# A nanobody against the DRBM domain of Ribonuclease 3

Picture a lysine on a β-strand, flanked by isoleucines: the only positive charge in a site otherwise made of hydrophobic residues and glutamates. That site belonged to our target, the double-stranded RNA-binding (DRBM) domain of Ribonuclease 3 from Bordetella pertussis.

Here was the target: DAKTLLQEFLQGRKLALPQYTVVATHGAAHSQQFEVECAIPALEIKIVAPGASRRAAEQSAAKVALEAAQA

And here was the starting nanobody: EVQLVESGGGLVQPGGSLRLSCAASGRISRRNPMAWYRQAPGKGRELVAGIIGRRYINYADSVKGRFTISRDNAKNTLYLQMNSLRPEDTAVYYCAAGKKVILRFGLVLEEDVDYWGQGTLVTVSS

Here is the predicted structure of the unmutated complex.
């Protein structure tokens, strides 16, 4: 998955692992929308992405962060 | 430290095409996000398209299928191919770049732009 691939990418470059932070939550308890920031300080990357769960939002943010890191 | 210079604007009839270029100078890499914004008279500036490297691309809904953003990293140049132009596309088009990779829901927001060009005017009129 994207979080694992991003971790492996950063470890291969001896960089700190990504930091994930929930920055917003919307909706009712059974239909929540999460917004998560994936930050990679060494590369000056911050990606905010949404998801139906914290884990889904983290995966979405990690995918974009990995694409940005490889750009 | 980074200068962005747009070119390629002009007068074109509806249905026509133009290709905008943005030459970047200074320290800018393929990782720096770049984007095209536009501002019609009396309106706010709006995102048209954004790109990181060559692969991560987003478009405003109003231009999808008609405009293509691309980037030549060897020439440090950003492009916007505009096809099927309409009068509502009339605006000053700005090249924009960020120092850091900050994306919010896949977009480079105006507040995160660090460098702006001076703009190139596109007029679509009969």
């Amino acid at each position: 998955d994207a979080k694992t691939l991003l971790q492996e990418f950063l470890q291969g470059r001896k960089l700190a692992l990504p930091q994930y932070t929930v920055v917003a939550t919307h909706g009712a308890a059974h239909s929540q929308q999460f917004e998560v920031e994936c930050a990679i300080p060494a590369l000056e990357i911050k990606i905010v992405a949404p998801g139906a769960s914290r884990r889904a939002a983290e995966q979405s943010a990690a995918k974009v962060a990995l694409e940005a890191a490889q750009a | 430290e980074v200068q962005l210079v747009e070119s390629g604007g002009g007068l074109v009839q509806p249905g026509g095409s133009l290709r905008l270029s943005c030459a970047a100078s200074g320290r800018i890499s393929r990782r720096n996000p770049m984007a095209w914004y536009r501002q019609a008279p009396g309106k706010g500036r709006e995102l048209v398209a954004g790109i990181i490297g060559r692969r991560y691309i987003n478009y405003a809904d109003s231009v999808k299928g008609r405009f293509t953003i691309s980037r030549d990293n060897a020439k440090n140049t950003l492009y916007l191919q505009m096809n099927s132009l309409r009068p509502e596309d009339t605006a000053v088009y700005y090249c924009a770049a960020g120092k850091k990779v900050i994306l919010r829901f896949g977009l480079v927001l105006e507040e995160d732009v660090d460098y702006w060009g001076q703009g190139t005017l596109v007029t679509v009129s009969s």

Every structure was a model, and every effect on binding was computed from those models, not measured. I'll number residues sequentially along each chain, without an antibody scheme. Each mutant was made from, and compared with, the best design so far, which I'll call the incumbent.

## CDR3 and the target strand

At the start, the binder's CDR3 lay along the target strand from Glu44 to Val48, paired backbone to backbone. V101D, in that stretch, was predicted to weaken binding severely. The binder's Val101 had hydrogen-bonded to the backbone of target Glu44 and Lys46 while resting against Ile45. With aspartate, the nanobody could not be placed reliably, probably because a charge is costly to bury against a hydrophobic side chain.

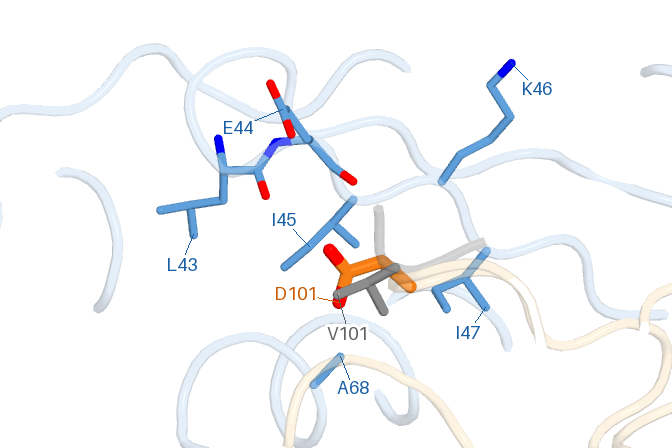
V101D, with the old side chain in gray, the new one in orange, and target residues including Glu44, Ile45 and Lys46 in blue. Throughout, dashed lines are the polar contacts of just the one model drawn; only those that persist from model to model count as bonds in the text.

Next door, I102Y was predicted to be deleterious. The binder's Ile102 had only grazed target Lys46. Tyrosine packed against that lysine, and binder Arg104 gained contact with target Val48, so the contacts offered no explanation for the setback.

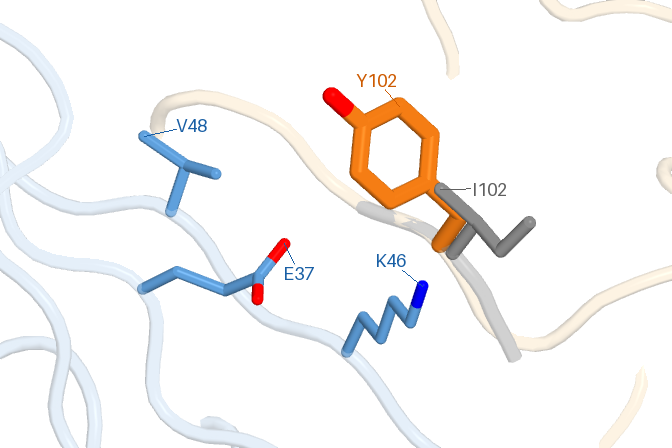
I102Y beside target Glu37, Lys46 and Val48.

Farther along CDR3, F105G was predicted to destabilize the complex. The binder's Phe105 had covered target Glu35, Val48 and Pro50, and bonded to the backbone of Val48. Glycine left no dependable binding arrangement, suggesting that the ring held down this end of the loop.

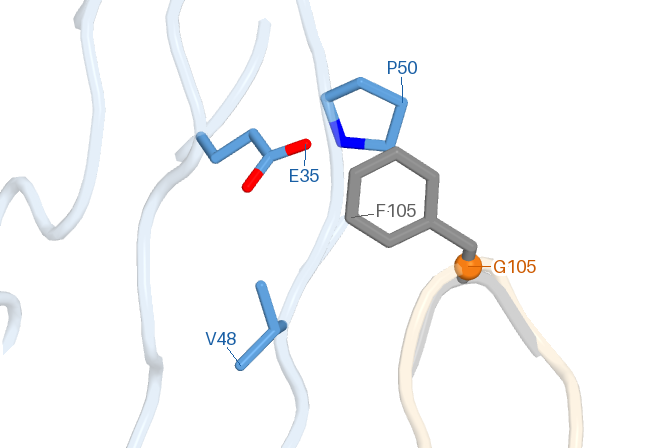
F105G with target Glu35, Val48 and Pro50.

F105V, at the same position, was predicted to weaken binding greatly. Again the ring's contacts gave way to an uncertain pose, so a small hydrophobic group was apparently no substitute for a broad aromatic face. Why valine fared worse than glycine remained unclear.

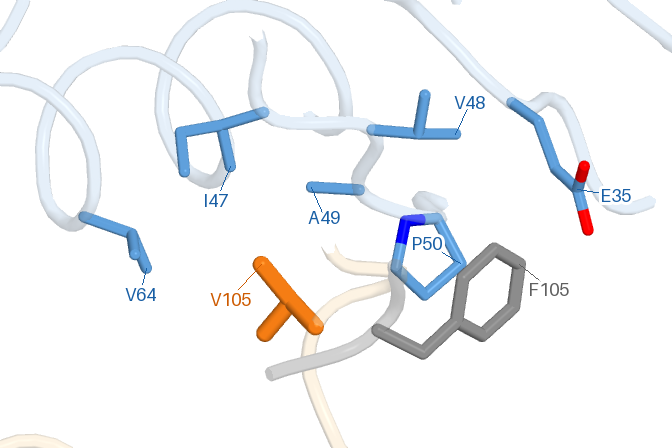
F105V among target residues including Glu35, Val48, Ala49 and Pro50.

L103G, midway along the paired stretch, was predicted to weaken binding. Glycine kept the leucine's backbone bonds to target Lys46 and Val48 but lost its packing on Ile47, while contacts shifted elsewhere. I'd infer that the pairing needed hydrophobic support from the side chain.

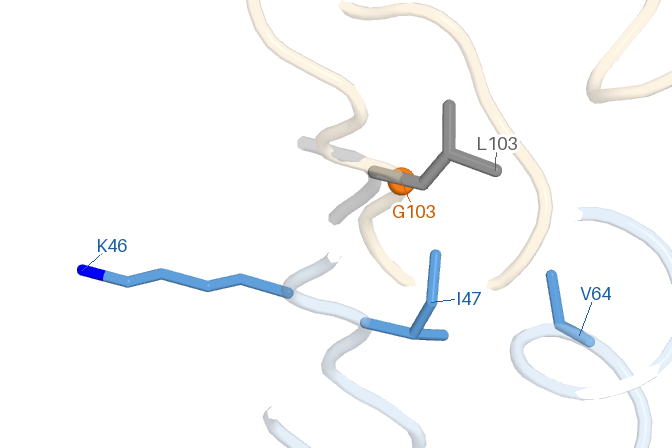
L103G near target Lys46, Ile47 and Val64.

V101I was predicted to strengthen binding, and this mutant replaced the starting design as the incumbent. Isoleucine preserved the backbone bonds to target Glu44 and Lys46 and the packing on Ile45, where its extra carbon may have filled space better. Elsewhere, binder Ile52 moved from target Ala68 to Ala71, binder Arg30 eased off Ala71, and binder Arg55 gained a hydrogen bond to the backbone of target Gln70.

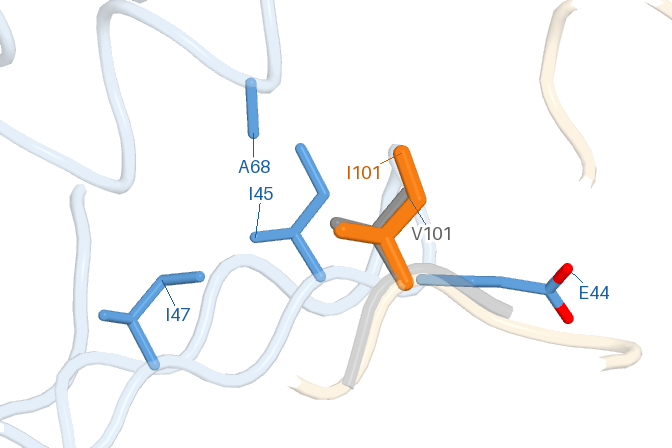
V101I with target Glu44, Ile45, Ile47 and Ala68.

I102D was predicted to destabilize the complex. Aspartate lay against target Lys46, which isoleucine had merely brushed, but it also came close to the negative charge of target Glu37. The newly acquired contacts of binder Ile52 and Arg55 disappeared, although binder Arg31 formed a salt bridge with target Glu44. Repulsion may have contributed, but it could not account for the earlier tyrosine result. Perhaps isoleucine simply supported the strand's shape better than either.

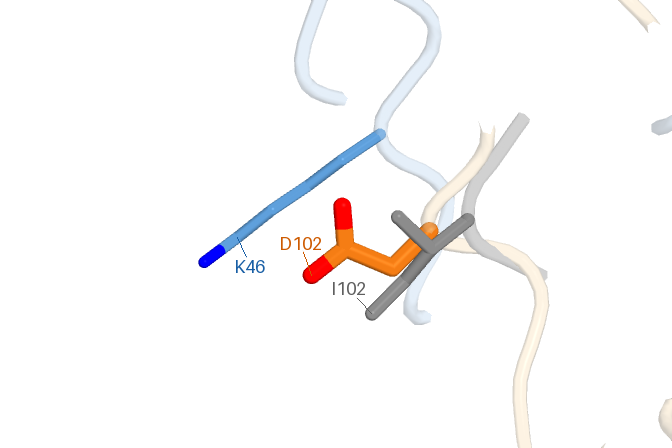
I102D next to target Lys46.

## CDR2, CDR1 and the C-terminal helix

Now let's turn to the helix beside that strand. Y56E, in CDR2, was predicted to be deleterious. The binder's Tyr56 had leaned on target Val64 and Glu67, whereas glutamate made no lasting contact, and the bond from binder Arg55 to target Gln70 was lost too. The likely cost was the missing ring, possibly compounded by a negative charge near Glu67.

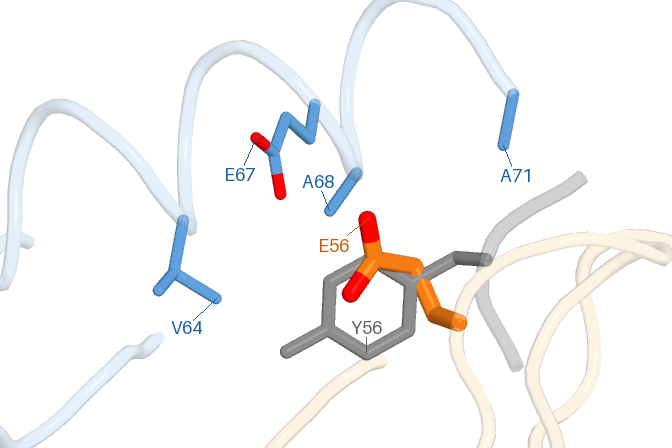
Y56E with target Val64, Glu67, Ala68 and Ala71.

What about the opposite charge? Y56K was predicted to destabilize the complex severely. With the tyrosine's packing gone, the modelling found no convincing placement. Since neither charge helped, this patch of helix seemed to prefer an aromatic surface, despite its glutamate.

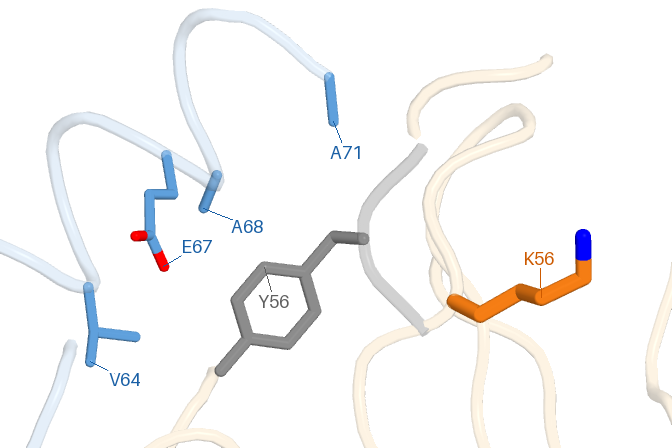
Y56K laid onto the earlier design's pose, with target Val64, Glu67, Ala68 and Ala71.

Over in CDR1, R30K was predicted to be neutral, and the incumbent stayed. The binder's Arg30 had made only glancing contact with target Ala71, and lysine made none that persisted. Exchanging positive side chains at the rim presumably disturbed little.

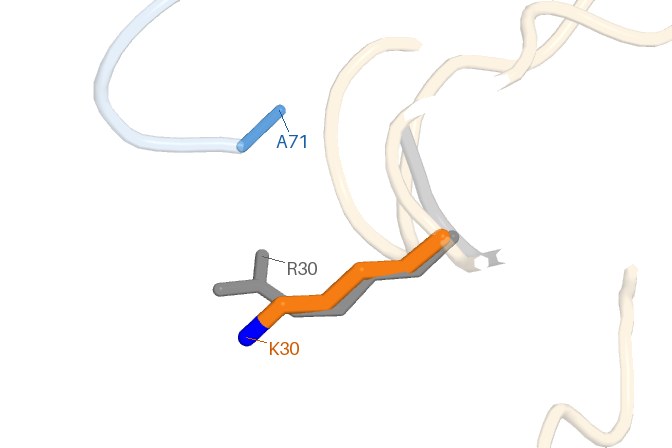
R30K near target Ala71.

R55V, in CDR2, was predicted to be strongly deleterious. Arginine's hydrogen bond to the backbone of target Gln70 vanished, valine found no steady partner, and binder Ile52 lost its packing on target Ala71. Those losses might have mattered, or β-branched valine might have sat awkwardly in the loop; this mutant alone could not tell us which.

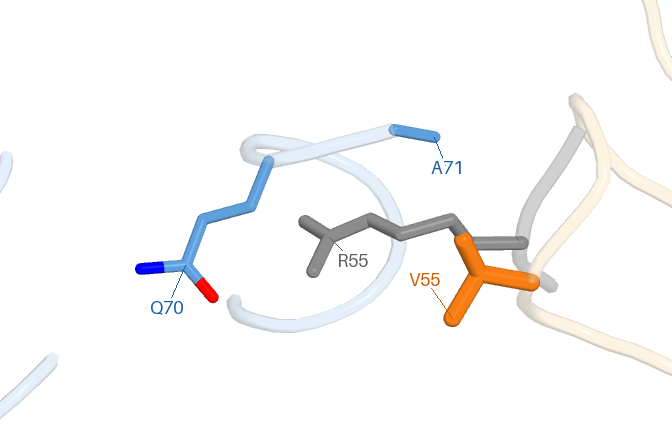
R55V beside target Gln70 and Ala71.

I52V, also in CDR2, was predicted to stabilize the complex, and it joined V101I in the incumbent. Isoleucine had pressed against target Ala71, while the shorter valine hardly reached it. No new contact explained the gain, though less bulk may have let the helix settle more comfortably.

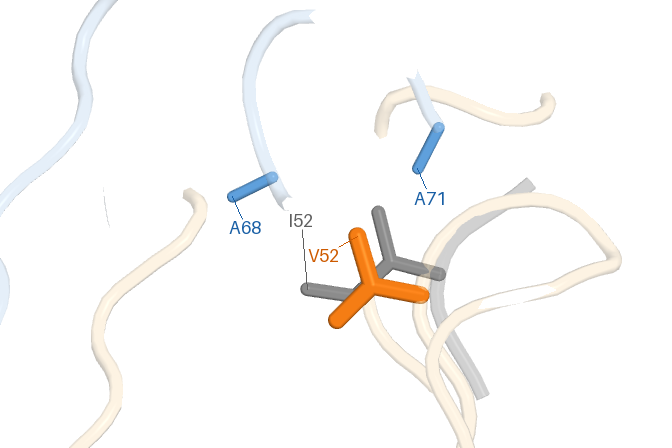
I52V with target Ala68 and Ala71.

## The middle of the paired strand

Back in CDR3, L103I was predicted to weaken binding sharply. Isoleucine retained the backbone bonds to target Lys46 and Val48 and the packing on Ile47, and even reached Val64. Binder Arg30 also regained target Ala71. However, binder Tyr56 lost target Glu67, and binder Lys100 lost target Glu44. Branching closer to the backbone may have nudged the whole interface. Together with the glycine mutant, this suggested a need for leucine's particular shape.

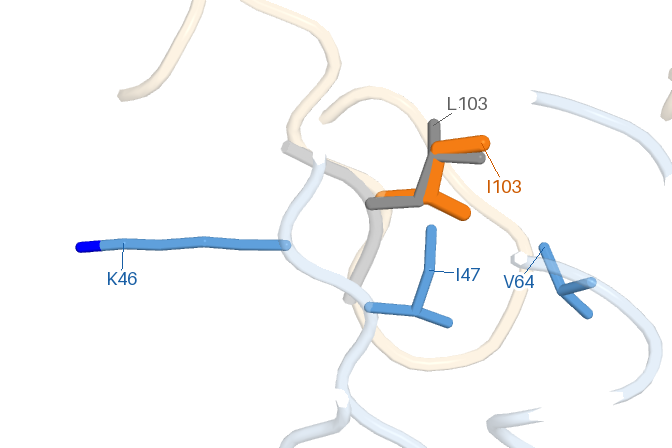
L103I among target Lys46, Ile47 and Val64.

R104G was predicted to be highly deleterious. The binder's Arg104 had rested on target Val48, and with glycine no trustworthy pose emerged. Arginine's long hydrocarbon stem can cover a valine, so the mutation plausibly removed packing while also making the strand too flexible.

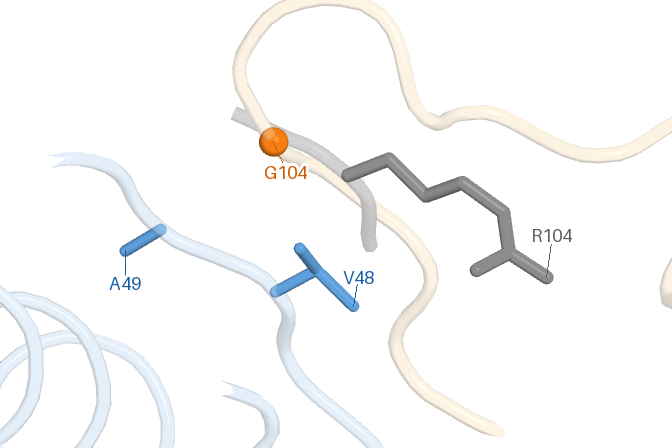
R104G beside target Val48 and Ala49.

## The tip of the helix

R55S, in CDR2, was predicted to be beneficial, and it was carried into the incumbent. Serine gave up arginine's hydrogen bond to target Gln70 and only skimmed Ala71. Notice what that meant for the valine mutant: losing this bond was unlikely to be the whole story. A small polar residue may have suited the loop better than a branched hydrophobic one, although serine was tried with Val52 in the binder and valine with Ile52.

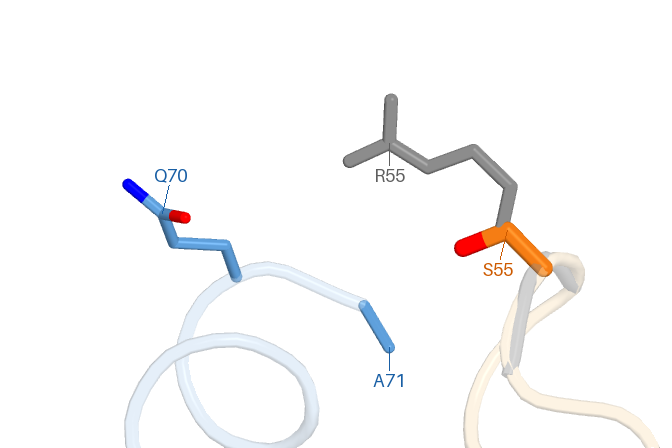
R55S with target Gln70 and Ala71.

## The strand around target Ile45

I101V, restoring the original CDR3 residue, was predicted to destabilize the complex greatly. Valine kept the backbone bonds to target Glu44 and Lys46 and still touched Ile45. Yet binder Tyr56 lost target Glu67, while binder Arg30 and Val52 picked up target Ala71 and Ala68, respectively. As in the forward mutation, one carbon here appeared to influence how the other loops met the helix.

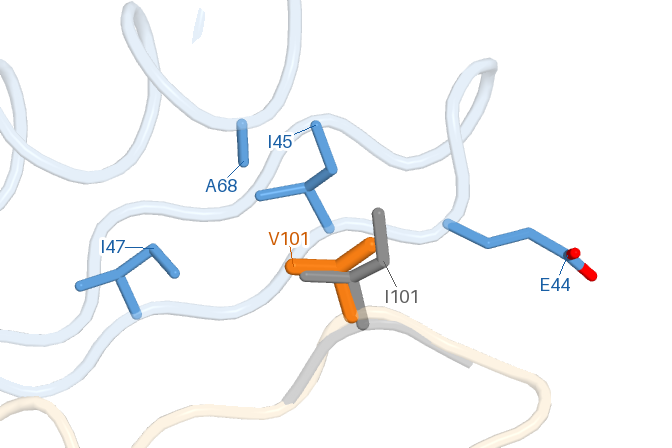
I101V near target Glu44, Ile45, Ile47 and Ala68.

## The interface as a whole

The best design carried I52V+R55S+V101I. It was predicted to bind far more strongly than the starting nanobody, and its interface was modelled with confidence.

Here was its sequence: EVQLVESGGGLVQPGGSLRLSCAASGRISRRNPMAWYRQAPGKGRELVAGIVGRSYINYADSVKGRFTISRDNAKNTLYLQMNSLRPEDTAVYYCAAGKKIILRFGLVLEEDVDYWGQGTLVTVSS

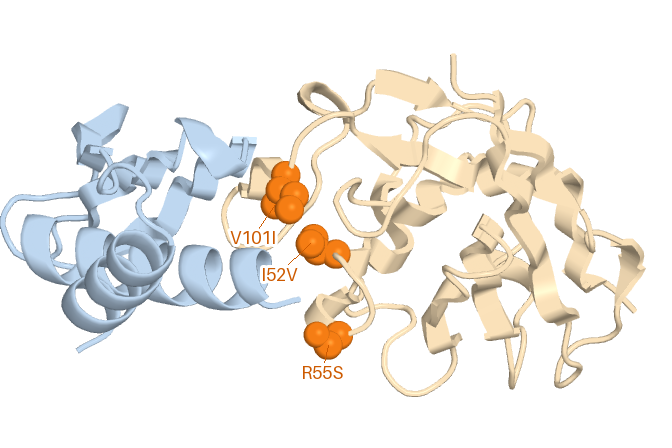
The final complex, with the target in pale blue, the binder in pale orange, and the side chains changed by I52V+R55S+V101I as orange spheres.

So what did this target want? Above all, the predictions favored a CDR3 that paired with the backbone of target Glu44, Lys46 and Val48 and backed that pairing with well-fitted side chains. On the binder, that meant isoleucine at 101 against target Ile45, leucine at 103 against Ile47, arginine at 104 over Val48, and phenylalanine at 105 spanning Glu35, Val48, Ala49 and Pro50. Isoleucine was also preferred at binder position 102, despite its light contact.

Along the helix, they favored the binder's aromatic Tyr56 against target Val64 and Glu67, with smaller residues nearby: valine at 52 and serine at 55. Binder position 30 accepted either arginine or lysine.

They argued against aspartate at binder positions 101 and 102, tyrosine at 102, either charge at 56, and glycine anywhere from 103 to 105. Even hydrophobic substitutes called for care, since valine at 55, 101 or 105 and isoleucine at 103 were each predicted to weaken binding greatly.